# Editing a nanobody against a Thermus DNA-binding protein

The surface this nanobody covered in its modelled complex was a mostly helical patch of a DNA-binding protein from Thermus. Leucines, an alanine and a tyrosine offered hydrophobic contact, while glutamates and an arginine supplied charge.

Target sequence: MVLRRNPNPPVQGWTPTEAEWRVYTLCDGRRTEEEVARESGLGEEAYLILARLLRQGLVQPVEGARELCERIVRLLEAHLGGRAKPFAERLRACDSRERLEEEALKVALKVKLTLDKKAGEALEKAIREIFR

Starting nanobody: QVQLQESGGGLVQPGGSLRLSCAASGFTFRNYYMSWVRQAPGEGREWVSSIGPSMPEMYYDDSVKGRFTIARDNVKNTLYLLMDSLKSDDTAVYYCTTADKSNYRSIGGGVWGQGTQVTVSS

Modelled complex:
Amino acid sequence: MVLRRNPNPPVQGWTPTEAEWRVYTLCDGRRTEEEVARESGLGEEAYLILARLLRQGLVQPVEGARELCERIVRLLEAHLGGRAKPFAERLRACDSRERLEEEALKVALKVKLTLDKKAGEALEKAIREIFR
Amino acid sequence: QVQLQESGGGLVQPGGSLRLSCAASGFTFRNYYMSWVRQAPGEGREWVSSIGPSMPEMYYDDSVKGRFTIARDNVKNTLYLLMDSLKSDDTAVYYCTTADKSNYRSIGGGVWGQGTQVTVSS
């Protein structure tokens, strides 16, 4: 789950501890909860801090490209097996939902035209359903 | 085999704190709802808190809301319960268990650990 700082937090007068501030600032809309915990250097305390920040509304999950990307990569692996790897790497480089949609549809078209027409058509349909 | 092992219980004064851990093995921990359930002497089991596969889904019984914090580490396959502001009514054996997404408050049908004793006394 990718986390970001809430730009309009519902709490008033929040005064973080040094540990809370460290975890909070790592929640940048790009790092997952596991990456935040690891990079904080706080071990298991980081997860307890994240749970509190989430409950207080100070950080929020990003409905984002990373989660959608991994769904699409699983789709690719189901249709292409090991041949999905270079496409997965390409999709993981996308940093927005809109960029990811564009790149995923280009991959489906390439599969349709160069690897397996039936798989490419199935992929295109499934990707359009994900982004509908 | 699926195994759950609780730890971190102990004797504490009212107002004190304890941190419980639950080490999980033998299943894909990150895919499961997990729960803490407690049982006081001579009483039935009572649901305390649940967490979904990721931390935004955190649920608490009203009796512990604001005092307890559930969390999970999906890399180390470990479930946590931080218990602050403990009261004598919190004295129980605490169990971690797997839970069902559609009924995460349910007490039963899951895998259970041996439990860890929490005693709050003056």
């Amino acid at each position: 789950m990718v986390l970001r700082r809430n730009p309009n937090p519902p709490v008033q007068g929040w005064t973080p501890t040094e540990a809370e501030w460290r975890v909070y600032t790592l929640c940048d809309g790009r790092r997952t909860e596991e990456e935040v915990a690891r990079e904080s250097g706080l071990g298991e305390e980081a997860y307890l801090i994240l749970a509190r920040l989430l409950r207080q509304g100070l950080v929020q999950p990003v409905e984002g490209a990373r989660e959608l990307c991994e769904r699409i990569v699983r789709l690719l692996e189901a249709h292409l097996g090991g041949r999905a790897k270079p496409f997965a790497e390409r999709l993981r480089a996308c940093d927005s939902r809109e960029r990811l949609e564009e790149e995923a549809l280009k991959v489906a078209l390439k599969v349709k035209l160069t690897l397996d027409k039936k798989a490419g058509e199935a992929l295109e349909k499934a990707i359009r359903e994900i982004f509908r | 085999q699926v195994q759950l092992q609780e730890s971190g219980g102990g004797l504490v004064q009212p107002g004190g704190s304890l941190r419980l851990s639950c080490a999980a093995s033998g299943f894909t921990f990150r895919n499961y709802y997990m729960s803490w359930v407690r049982q006081a002497p001579g009483e039935g089991r009572e649901w305390v808190s649940s967490i979904g596969p990721s931390m935004p889904e955190m649920y608490y019984d009203d009796s512990v809301k604001g005092r307890f914090t559930i969390a999970r580490d999906n890399v180390k396959n470990t479930l946590y319960l931080l218990m602050d502001s403990l009261k004598s009514d919190d004295t129980a054996v605490y169990y971690c268990t797997t839970a069902d997404k559609s009924n995460y408050r349910s007490i039963g049908g899951g895998v259970w650990g041996q439990g860890t004793q929490v005693t709050v006394s003056s």

The structures and all effects on binding described here were computed, and none was measured. Residues are numbered sequentially along each chain, without an antibody numbering scheme.

The binder's CDR2 loop met the target through S54, M55, P56 and M58. Its framework lay against target E34, E44, Y47 and L48 and hydrogen-bonded to target R55. Each edit was made to the best sequence so far, called the working design, and judged against it.

## Design 1: M to V at position 58

Binder M58, which rested against A51 in a target helix, was replaced with valine. Predicted affinity fell sharply, and the edit was dropped. The variant could not be placed reliably on the target. Valine is shorter than methionine and branches next to the backbone, so it may have lacked the reach.

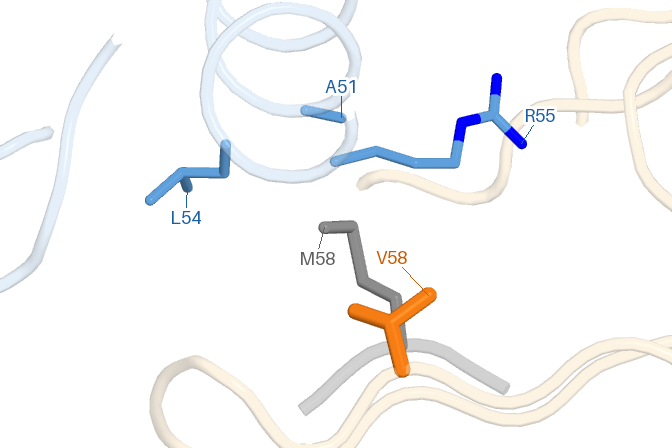
M to V at position 58, laid onto the earlier pose, with the old side chain gray, the new one orange and target A51, L54 and R55 blue. Dashes in these pictures mark polar contacts in a single prediction; the discussion ignores those that don't recur across predictions.

## Design 2: S to E at position 54

Binder S54 touched M1, the target's first residue. With glutamate in its place, predicted affinity was essentially unchanged, so serine stayed. The glutamate also touched M1, and its charge apparently brought no net benefit.

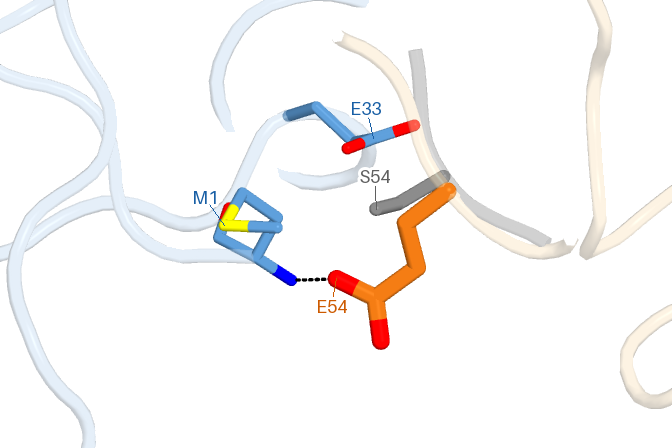
S to E at position 54, with target M1 and E33.

## Design 3: M to T at position 55

Threonine replaced binder M55, which nestled among target E33, Y47, L50 and A51. This edit was expected to hurt binding badly and was set aside. No dependable binding arrangement emerged, but a short, polar side chain would plausibly leave much of this largely hydrophobic site unfilled.

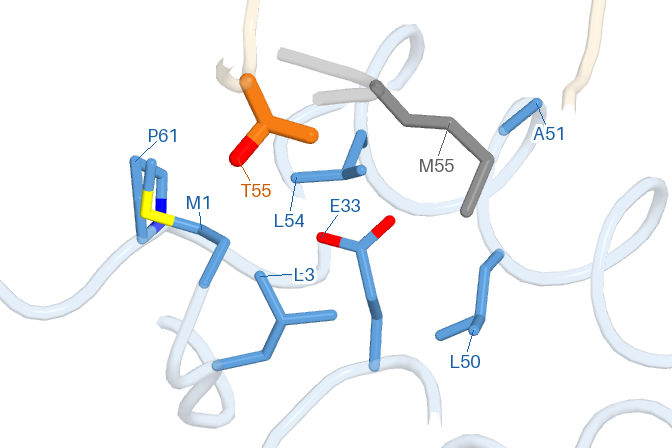
M to T at position 55, laid onto the earlier pose, with target residues including E33, L50 and A51.

## Design 4: M to I at position 55

The same methionine, lying against target E33, Y47, L50 and A51, became isoleucine. Predicted affinity fell, and the working design kept M55. The variant's placement was uncertain. Since isoleucine is hydrophobic and close to methionine in size, the loss suggested that shape mattered too.

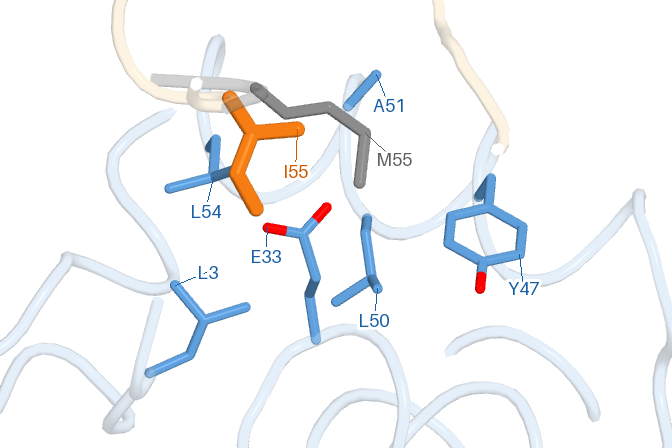
M to I at position 55, with target residues including E33, Y47, L50 and A51.

## Design 5: M to D at position 58

Aspartate took the place of binder M58, the neighbour of target A51. The result was a large fall in predicted affinity, and the edit was discarded. There was no trustworthy pose to inspect. Aspartate is short and charged, and drawing it out of water to lie against an alanine would probably be costly.

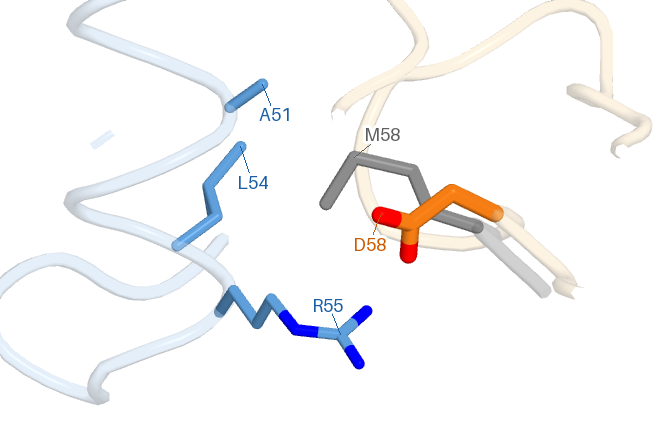
M to D at position 58, with target A51, L54 and R55.

## Design 6: M to Y at position 58

Here binder M58, in contact with target A51, was exchanged for tyrosine. Predicted affinity dropped steeply, so methionine remained. The complex was too uncertain to assign contacts, though a broad, rigid ring may fit poorly where a flexible chain lay along the helix.

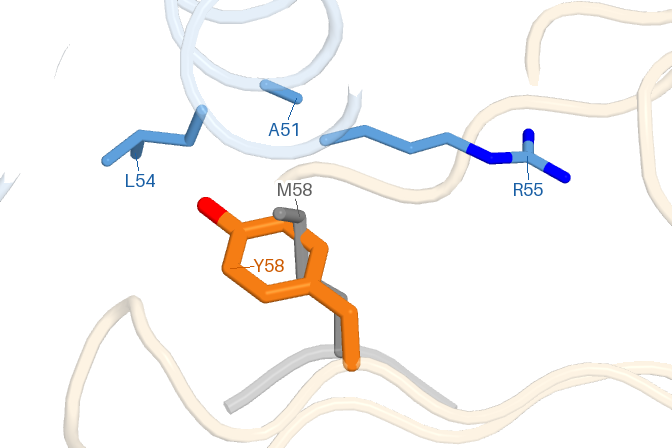
M to Y at position 58, beside target A51, L54 and R55.

## Design 7: M to V at position 55

Valine was substituted for binder M55 at its site among target E33, Y47, L50 and A51. The swap was expected to hurt binding and was not kept. With no reliable pose, the reason remained an inference: valine preserves hydrophobic character but probably cannot span the site.

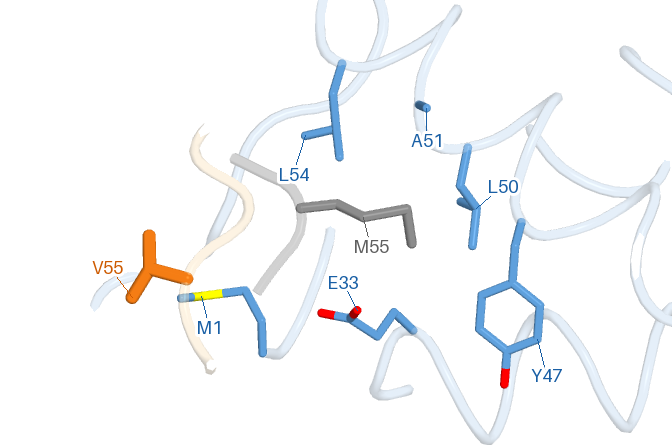
M to V at position 55, laid onto the earlier pose, with target residues including E33, Y47, L50 and A51.

## Design 8: S to H at position 54

Binder S54, next to target M1, became histidine. Predicted affinity rose, and H54 entered the working design.

Histidine kept the contact with M1, while nearby binder P56 gained one with target L54. The ring may have settled the loop into a closer fit, something glutamate apparently did not do. An edit can leave its own partner unchanged and still alter what a neighbour touches.

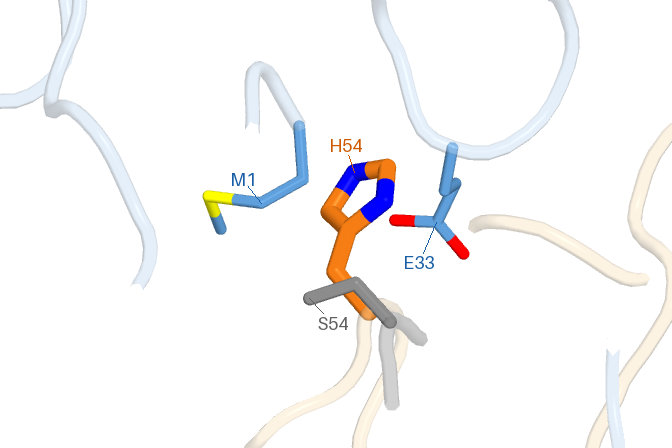
S to H at position 54, with target M1 and E33.

## Design 9: M to L at position 55

With H54 in place, leucine replaced binder M55, which still met target E33, Y47, L50 and A51. This lowered predicted affinity, and methionine was retained.

Leucine touched target E33 and L54 but lost Y47, L50 and A51. Binder P56 also lost its contact with target L54, and binder D73 its hydrogen bond to target Y47. The branched side chain seemed to sit differently enough to disturb both the loop and the framework.

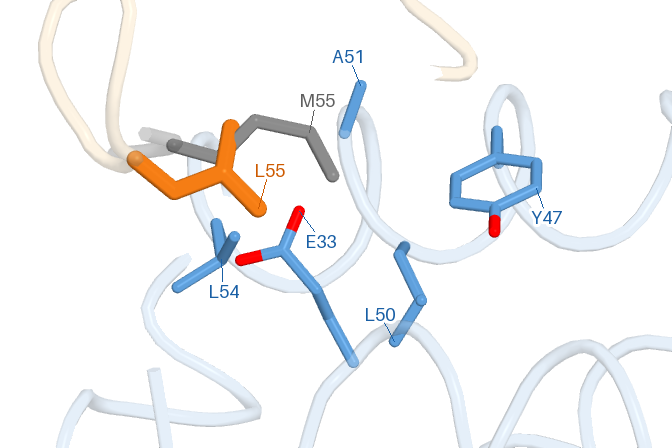
M to L at position 55, with target E33, Y47, L50, A51 and L54.

## Design 10: M to I at position 55

Isoleucine was now tried alongside H54, replacing the binder methionine that bridged target E33, Y47, L50 and A51. Once more predicted affinity fell, leaving the working design as it was. No convincing pose was found. A loss with either serine or histidine next door pointed to isoleucine's own shape as the likely problem.

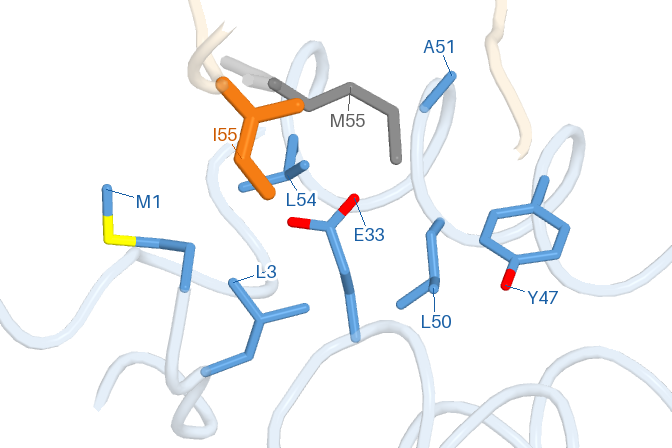
M to I at position 55, among target residues including E33, Y47, L50 and A51.

## Design 11: P to L at position 56

Binder P56, which touched target L54 and P61 in the working design, was changed to leucine. The edit was expected to help binding and was carried forward with H54.

Leucine lay against target M1 and P61, trading one partner for another. A larger hydrophobic side chain may cover this spot better. Removing proline also frees the backbone, and the contacts did not distinguish between these explanations.

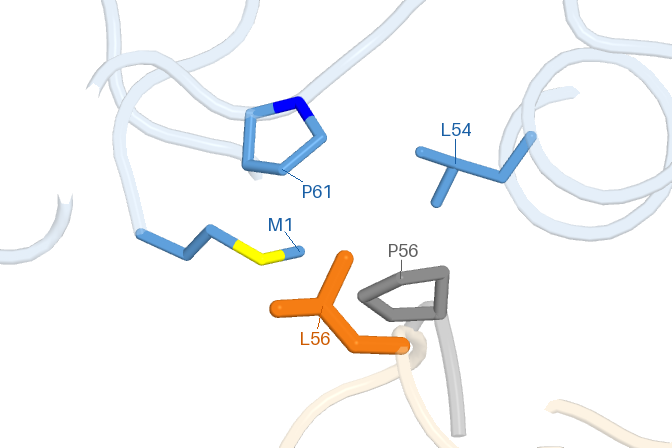
P to L at position 56, with target M1, L54 and P61.

## Design 12: M to E at position 58

In the binder carrying H54 and L56, glutamate replaced M58 beside target A51. Predicted affinity fell a long way, and the edit was rejected. The variant had no well-defined placement. Glutamate has roughly methionine's reach, so this result, together with aspartate's, suggested that negative charge was unwelcome here.

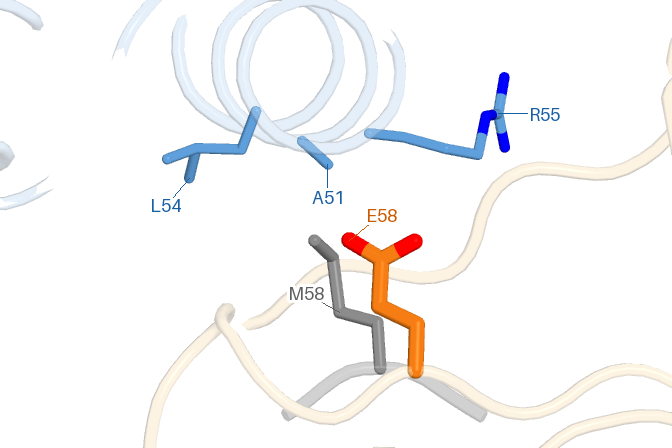
M to E at position 58, with target A51, L54 and R55.

## Design 13: M to Y at position 58

Binder M58, still leaning on target A51, was changed to tyrosine, this time with H54 and L56 present. A fall in predicted affinity followed, and M58 stayed.

Tyrosine made no consistent contact with the target. Binder L56 picked up target L54, but that apparently could not compensate for a ring that failed to settle against the helix.

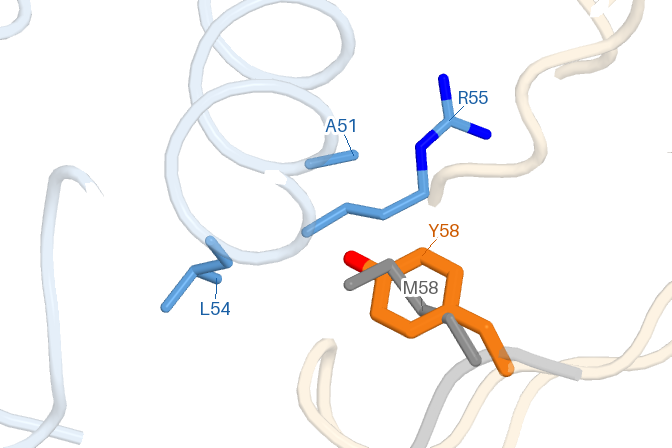
M to Y at position 58, near target A51, L54 and R55.

## Design 14: M to V at position 58

Valine was also revisited in this working design, replacing binder M58 at target A51. It was expected to hurt binding and was again left out. The valine had no lasting contact with the target, consistent with a side chain too short to reach the helix.

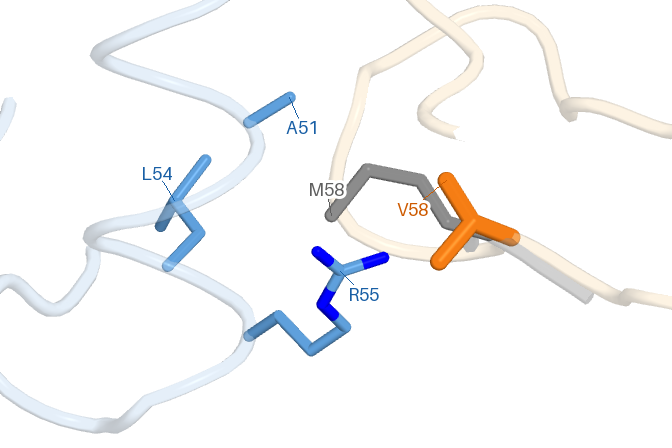
M to V at position 58, near target A51, L54 and R55.

## Design 15: M to Q at position 58

Glutamine replaced binder M58, whose partner remained target A51. Predicted affinity rose, and Q58 joined H54 and L56 in the working design.

Glutamine preserved the packing against A51 and added a hydrogen bond to that residue's backbone. Like methionine, it is long, flexible and neutral. Its amide can also donate a hydrogen bond, which the similarly shaped but charged glutamate cannot. That combination probably explained why two such similar residues fared so differently.

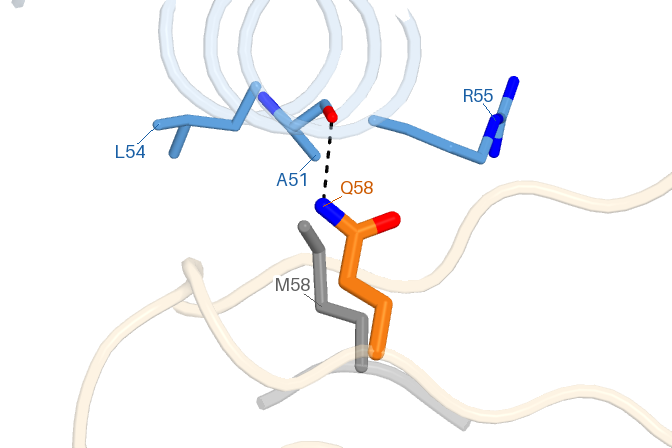
M to Q at position 58, with target A51, L54 and R55.

## Design 16: G to T at position 108

Binder G108, a CDR3 residue with no regular target contact, became threonine. Predicted affinity held about level, and glycine was kept. Threonine found no steady partner either, so the position probably lay outside the interface.

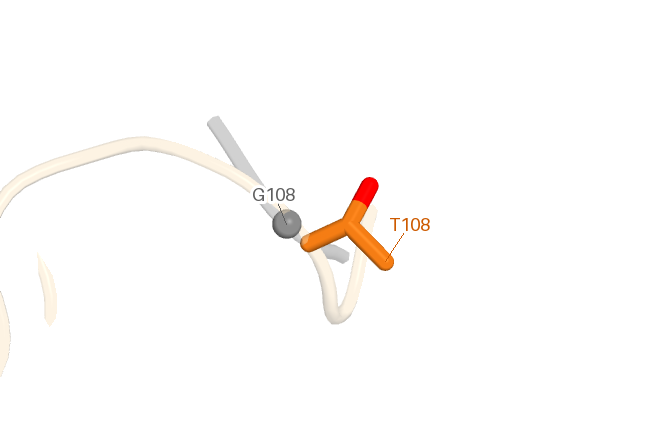
G to T at position 108, with no target residue close enough to be drawn.

## Design 17: L to F at position 56

Phenylalanine replaced binder L56, which lay against target M1 and P61. There was no appreciable change in predicted affinity, so leucine stayed. The ring kept both partners and also reached target L54. The site seemed to accept either hydrophobic side chain, with no evident reward for the added contact.

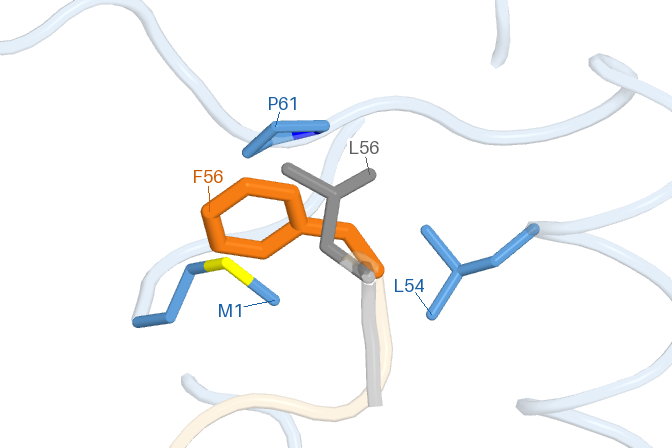
L to F at position 56, with target M1, L54 and P61.

## The final design: S to H at 54, P to L at 56 and M to Q at 58

The best sequence overall was design 15: QVQLQESGGGLVQPGGSLRLSCAASGFTFRNYYMSWVRQAPGEGREWVSSIGPHMLEQYYDDSVKGRFTIARDNVKNTLYLLMDSLKSDDTAVYYCTTADKSNYRSIGGGVWGQGTQVTVSS

Its predicted affinity was far higher than that of the starting nanobody, although confidence in the modelled interface was only moderate. All the retained edits lay in CDR2, around an unchanged M55.

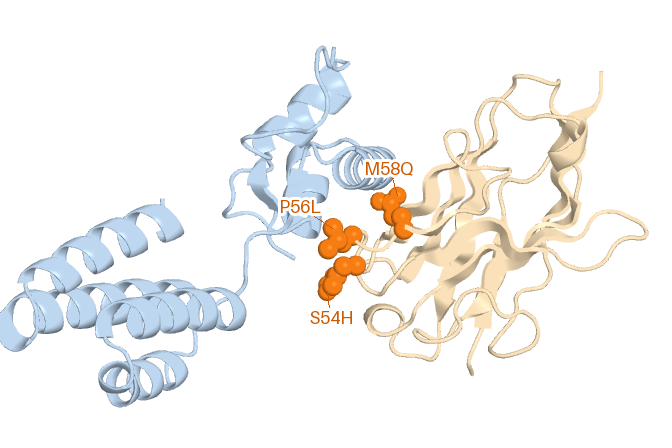
The whole final complex, with the target pale blue, the binder pale orange and the side chains that differ from the start as orange spheres.

## What this target wants from a binder

The predictions favored an interface shared between the framework and CDR2. Binder R19 formed a salt bridge with target E44, which binder Y80 also touched. Binder A71 and L82 covered target L48, and binder V75 met target E34. Hydrogen bonds linked binder D73 to target Y47, and binder Y60 and T69 to target R55. These framework positions were never edited, so their individual importance remained untested.

In CDR2, the predictions favored methionine at position 55, where its flexible, unbranched chain spanned target E33, Y47, L50 and A51. At position 58 they favored a long, neutral side chain, best of all glutamine with its hydrogen bond to the target backbone. Near target M1, histidine was preferred at position 54, and a sizeable hydrophobic residue, leucine or phenylalanine, at position 56.

The choices to avoid, by the same predictions, were branched side chains at position 55, especially polar threonine, and acidic residues, short valine or bulky tyrosine at position 58.